# Side-chain edits in a minibinder against a molybdopterin synthase subunit

The target is the molybdopterin synthase sulfur carrier subunit from Nitrosomonadales.

Target sequence: MQIKILYFGRPSENLKLSDEMVEVPSDISTLSELLAWLRLRGDNWAQELTEARVRCAINQEFSAWTAEIRDKDEVALFSPISGG

Starting binder, 65 residues: PPLTGEERRILVGRSQRIFRASIRALRLIRRLARAGKISPRVRRILKRAAERALRGAQQFVEEHQ

Folding the sequences together gives this model.
Amino acid sequence: MQIKILYFGRPSENLKLSDEMVEVPSDISTLSELLAWLRLRGDNWAQELTEARVRCAINQEFSAWTAEIRDKDEVALFSPISGG
Amino acid sequence: PPLTGEERRILVGRSQRIFRASIRALRLIRRLARAGKISPRVRRILKRAAERALRGAQQFVEEHQ
Repeated sequence: MQIKILYFGRPSENLKLSDEMVEVPSDISTLSELLAWLRLRGDNWAQELTEARVRCAINQEFSAWTAEIRDKDEVALFSPISGG
Repeated sequence: PPLTGEERRILVGRSQRIFRASIRALRLIRRLARAGKISPRVRRILKRAAERALRGAQQFVEEHQ
């Protein structure tokens, strides 16, 4: 399945990437699985992309990590509010 | 006095709309910057404002949903 990933805040700055189109393996179906798959790209990806450090949205709507992704979805990954 | 269930639902709905608008604003700011239509300084100012709105809306939804 093909999705667009948007990075905002610290993930965008530290990974030096604003957005990308990706072909996601067909056995990946949730945001949590997508995040785990992205973390395999390298150490900096694994450090930045954790459920503790980032929040997610599908098609401009705040989403849980258990939410299902579908072909042609737009996924946003961004920093949570600081202070805690 | 504490929020009623109805008041909470209304405010969560408003926060969801602000969240969506903030994402759209960030996409627009990024597009304008790529096109050279705003300076790096203007981009930073607008980006910080939109990110602040995004984080505030996300926090409210997360705390009250």

The site centres on target strands bearing hydrophobic L6, F8, A57 and F78 alongside charged D19, R55 and E74. Target loops add S18, Q60 to F62 and S79 to S82, and a helix adds S12 and E13. The binder meets this surface with two helices.

All structures and binding effects here come from computation, not measurement. Each variant is compared with the parent sequence, the best design at that point.

## Variant 1: R55E

Binder R55, on helix 2, rests against target P80 and I81. With R55E, the binder is predicted to bind about as strongly as the parent sequence. Glutamate leaves P80, keeps I81 and hydrogen-bonds to the side chain and backbone of target S82, so gain and loss may cancel. The edit is not kept.

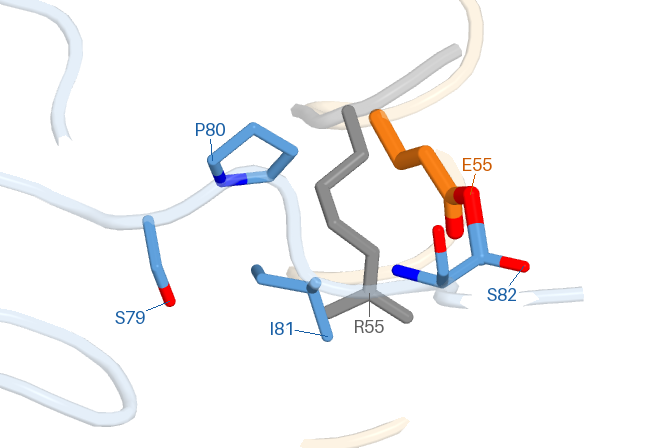
R55E beside target S79 to S82, with the old side chain gray, the new one orange and target residues blue. Here and below, any dashes link polar atoms that lie close in one sampled model; the text goes by what most predictions agree on, which may be fewer bonds.

## Variant 2: Q58K

Binder Q58, on helix 2, lies against target R55, F62 and F78. Predicted outcome of Q58K: it destabilizes the complex. The lysine cannot be placed reliably, though a long, positive side chain plausibly fits poorly beside an arginine and two aromatic rings. Q58 stays.

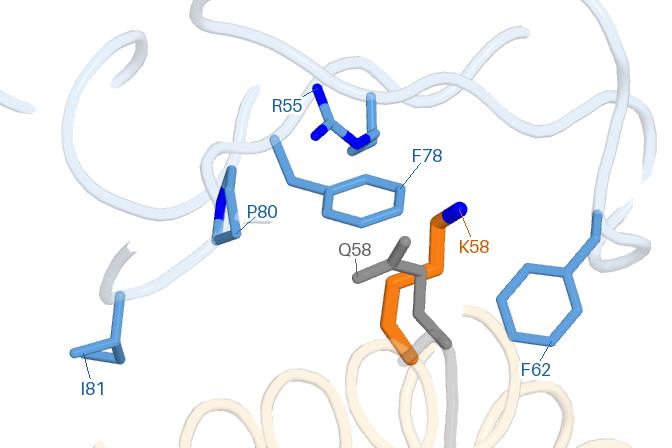
Q58K with target R55, F62, F78, P80 and I81.

## Variant 3: E62H

Binder E62, late in helix 2, forms a salt bridge with target R55 and touches target F62. According to the prediction, E62H makes the binder no better or worse at holding the target. Histidine only grazes target R55, and binder F19 loses contact with target E61, suggesting that the bridge adds little net stability. The edit is set aside.

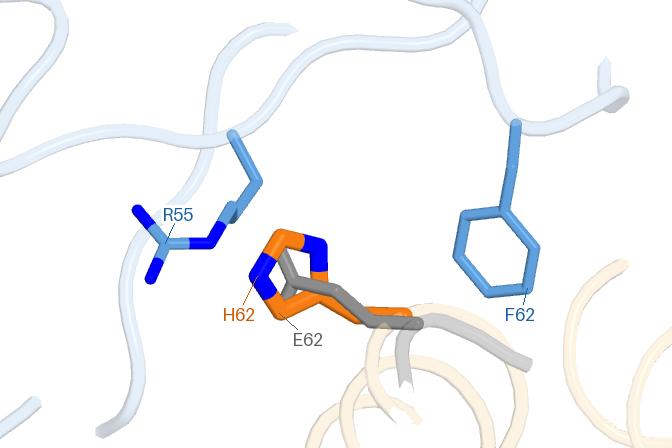
E62H with target R55 and F62.

## Variant 4: R20S

Binder R20, on helix 1, leans on target Q60. The R20S binder is expected to bind about as strongly as the parent sequence. Serine still touches Q60 and hydrogen-bonds to its backbone, so arginine's length and charge seem dispensable here. The parent sequence is unchanged.

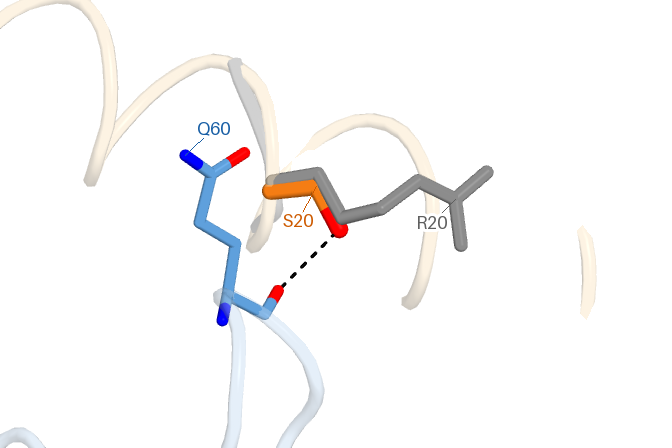
R20S with target Q60.

## Variant 5: Q59R

Binder Q59, on helix 2, has no lasting contact with the target. Computed outcome of Q59R: it leaves the stability of the complex essentially unchanged. The arginine's placement is uncertain, so its contacts offer no explanation. Q59 stays.

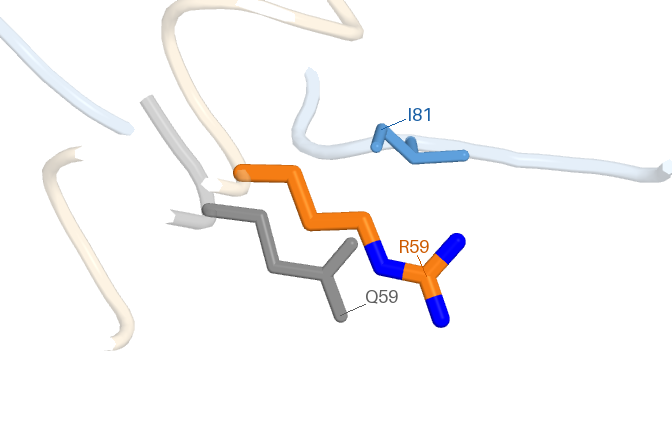
Q59R with target I81.

## Variant 6: R34K

Binder R34, on helix 1, hydrogen-bonds to target S18 and pairs with the charge of target D19. In the prediction, R34K leaves the binder about as good at holding the target. Lysine maintains neither interaction. These polar contacts may be worth little more than the contacts with water that replace them. The edit is not kept.

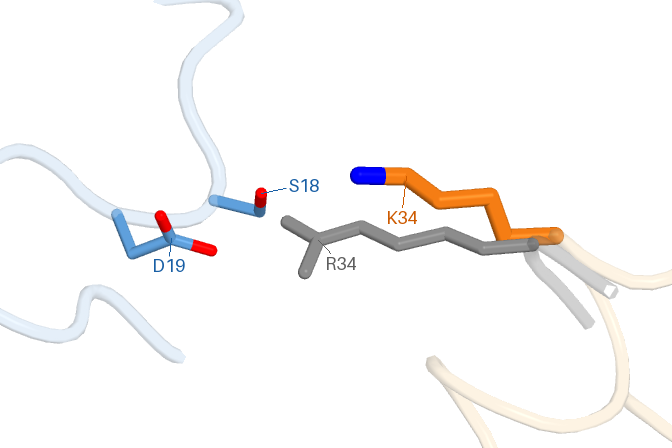
R34K with target S18 and D19.

## Variant 7: F19W

Binder F19, on helix 1, nestles among target A57, Q60, E61, F62 and F78. With F19W, the binder is predicted to bind more weakly than the parent sequence. No dependable pose emerges for tryptophan, whose larger ring may be too bulky for this space. The edit is dropped.

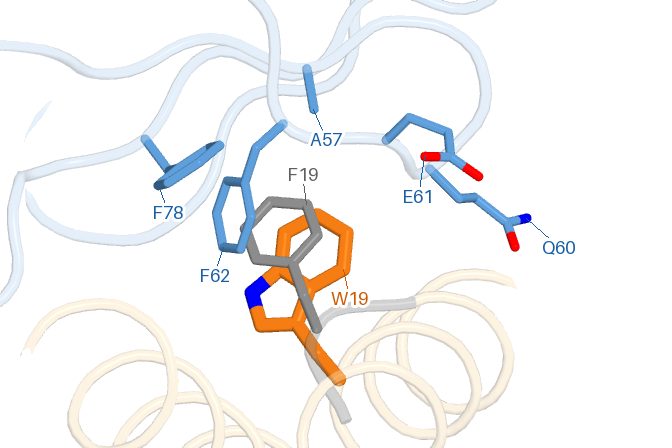
F19W with target A57, Q60, E61, F62 and F78.

## Variant 8: R27H

Binder R27, on helix 1, touches target L6 and forms a salt bridge with target E74, but sits near the like charge of target K4. Modelled outcome of R27H: it destabilizes the complex. Histidine's position is unresolved; being shorter and mostly neutral, it probably cannot sustain the bridge. The edit is dropped.

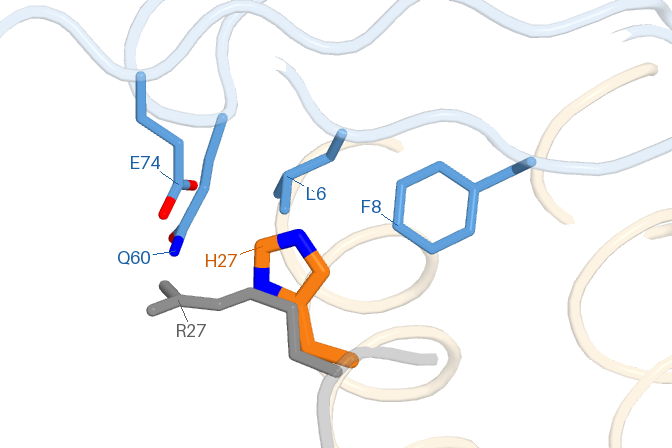
R27H with target L6, F8, Q60 and E74.

## Variant 9: R30H

Binder R30, on helix 1, hydrogen-bonds to the backbone of target Y7 and S18 and lies against target F8 and S18. According to the prediction, R30H makes the binder worse at holding the target. The new geometry is uncertain, but a short, rigid ring may be unable to reach the same backbone groups. R30 stays.

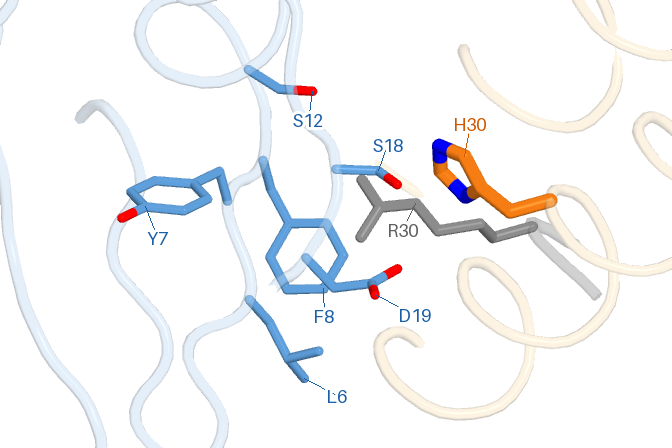
R30H with target L6, Y7, F8, S12, S18 and D19.

## Variant 10: R27K

Binder R27 contacts target L6 and E74, with target K4 close by. With R27K, the binder is predicted to bind far more strongly than the parent sequence. Lysine preserves the L6 packing and the E74 salt bridge, and the close approach to K4 disappears. Taken with R27H, this suggests that the position needs a positive charge that reaches E74 while avoiding repulsion, which lysine's compact tip may allow. R27K enters the parent sequence.

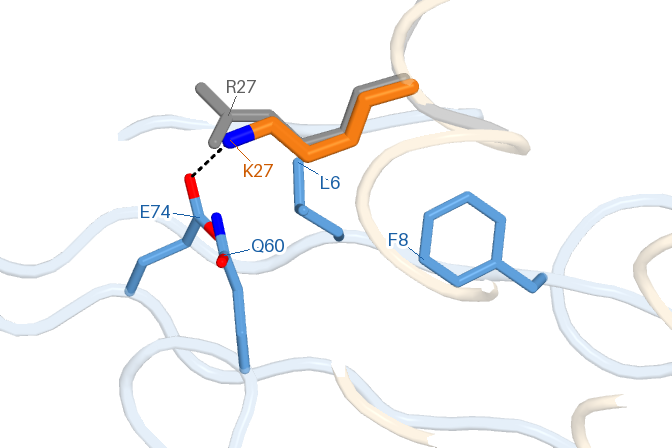
R27K with target L6, F8, Q60 and E74.

## Variant 11: R30Q

In the new parent sequence, binder R30 retains its contacts with target Y7, F8 and S18 and also hydrogen-bonds to target S12. Predicted outcome of R30Q: it destabilizes the complex. Glutamine merely brushes target S18 and D19.

On helix 2, binder K47 loses its salt bridge to target E13, and binder V61 leaves target F62. Binder E51 gains a hydrogen bond to the target G9 backbone but nears the like charge of E13, while binder R55 picks up target S79. The combined losses probably outweigh the gains. R30 stays.

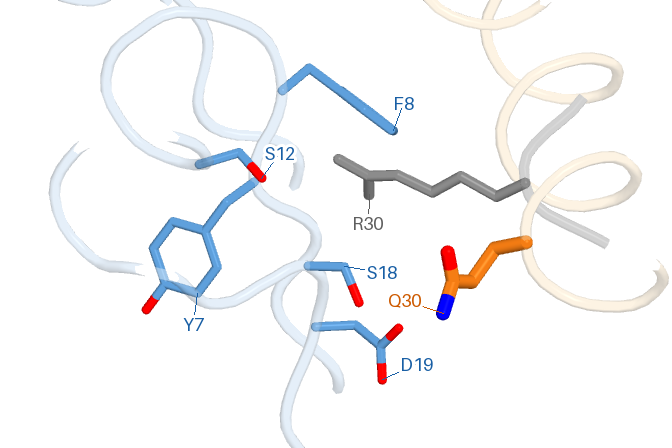
R30Q with target Y7, F8, S12, S18 and D19.

## Variant 12: Q58A

Binder Q58 now rests on target F62 and F78. According to the prediction, Q58A makes the binder much better at holding the target. Alanine touches both rings with only a methyl group. Binder R55 gains target S79, and binder E51 hydrogen-bonds to the target G9 backbone, although it also approaches negative target E13. A small nonpolar residue likely lets helix 2 settle on the aromatic patch without burying a polar amide. Q58A is carried forward with R27K.

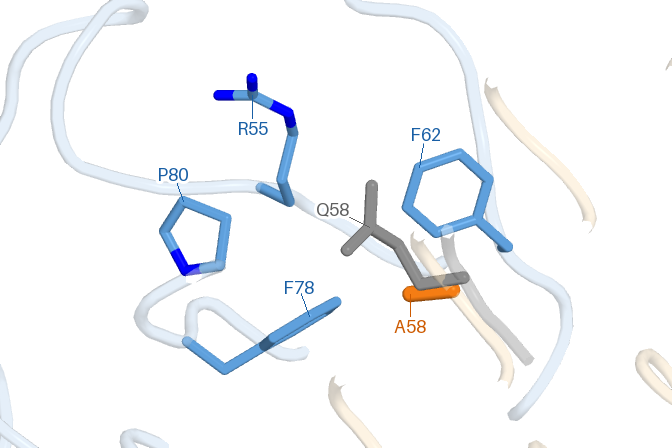
Q58A with target R55, F62, F78 and P80.

## Variant 13: R30N

Binder R30 still engages target Y7, F8, S12 and S18. The R30N binder is computed to bind about as strongly as the parent sequence. Asparagine gives up the hydrogen bonds and only skims F8 and S18. Binder K47 loses target E13 and binder R55 loses target S82, but binder L54 gains target F8 and binder Q59 gains target I81.

That new packing may compensate. The parent sequence has also changed since R30H and R30Q, so asparagine itself need not be the better substitute. The edit is not kept.

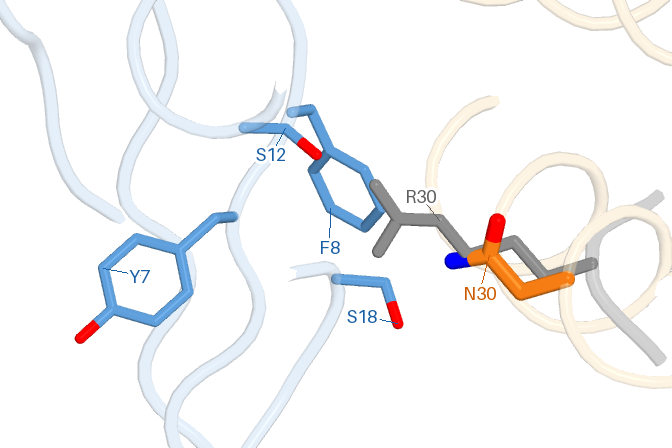
R30N with target Y7, F8, S12 and S18.

## Variant 14: F19V

The ring of binder F19 spans target A57, Q60 to F62 and F78. Predicted outcome of F19V: it stabilizes the complex. Valine touches only target E61 and F62, while binder Q16, a turn away, now packs against both and hydrogen-bonds to the F62 backbone. Binder E51 no longer sits close to target E13. In exchange, binder R20 loses a salt bridge with target E61, and binder I23 leaves target F8.

Together with F19W, this suggests that less bulk lets helix 1 sit more favorably against the loop. F19V joins the parent sequence.

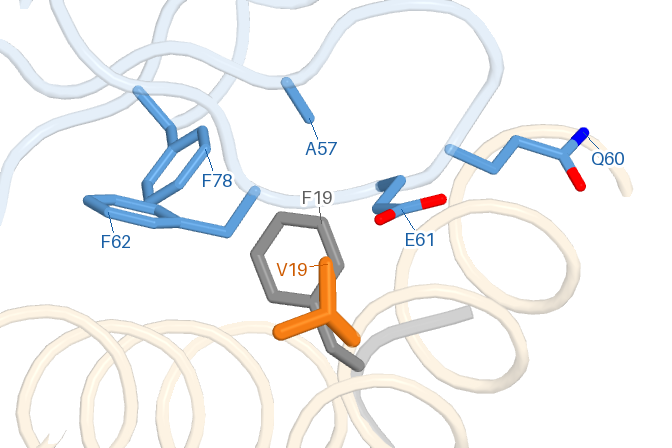
F19V with target A57, Q60, E61, F62 and F78.

## Variant 15: R24K

Binder R24, on helix 1, lies along target Q60 and hydrogen-bonds to it. In the prediction, R24K makes the binder no better or worse at holding the target. Lysine keeps the packing without the hydrogen bond, which apparently contributes little. R24 stays.

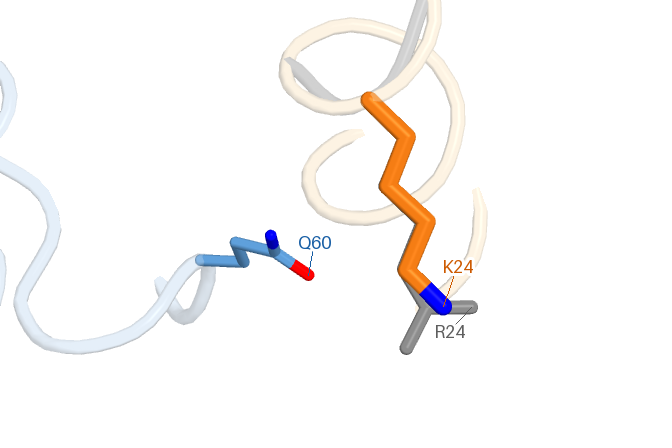
R24K with target Q60.

## Variant 16: A58I

Binder A58 sits on target F62 and F78. With A58I, the binder is predicted to bind more weakly than the parent sequence. Isoleucine keeps both rings and adds target R55 and P80, but binder E51 loses its bond to target G9, and binder R55 loses its packing against target S82. The branched side chain may prop helix 2 away from the surface, consistent with alanine also outranking glutamine. A58 stays.

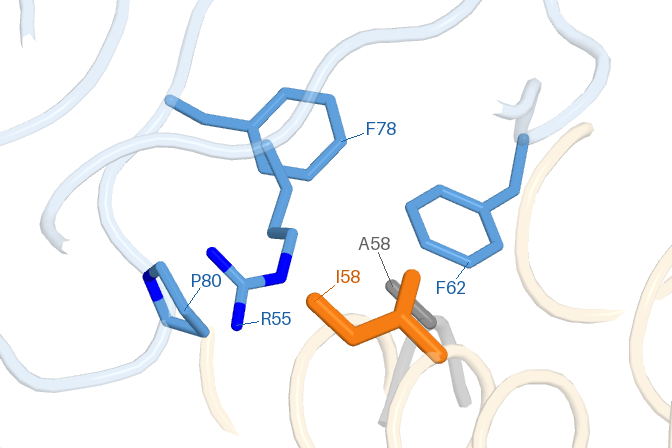
A58I with target R55, F62, F78 and P80.

## The resulting design and what the target wants

The best design carries F19V, R27K and Q58A. It is predicted to bind far more strongly than the starting binder, and its interface is modelled with confidence.

Final sequence: PPLTGEERRILVGRSQRIVRASIRALKLIRRLARAGKISPRVRRILKRAAERALRGAAQFVEEHQ

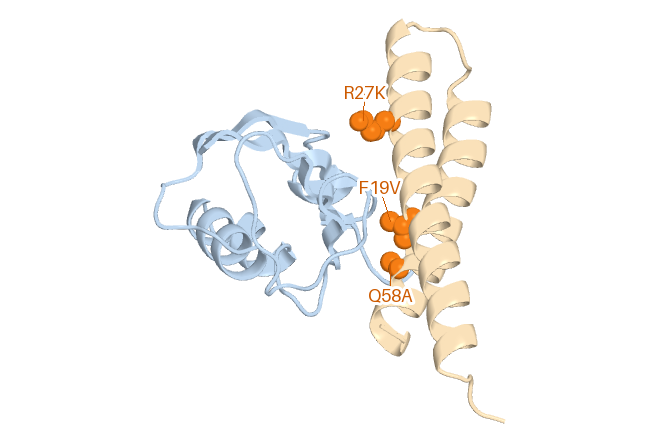
The whole final complex, with the target pale blue, the binder pale orange and the changed binder side chains V19, K27 and A58 as orange spheres.

The predictions favor compact nonpolar side chains around target F62: alanine at binder position 58, which also meets target F78, and valine at 19, with binder Q16 bonding to the loop backbone. At binder position 27 they favor lysine, which pairs with target E74 while staying clear of target K4. Arginine is the safest choice at binder position 30, where it reaches the target backbone, although asparagine matches it in one background. Binder L26 and L54 cover target F8 and F78, but no variant tests them.

Binder positions 20, 24, 34, 55, 59 and 62 each tolerate the one polar replacement tried. The predictions disfavor tryptophan at 19, histidine at 27, histidine or glutamine at 30, and lysine or isoleucine at 58. Around the target's aromatic patch, they favor side chains that leave room for their neighbors to engage, even when a larger one would touch more of the target.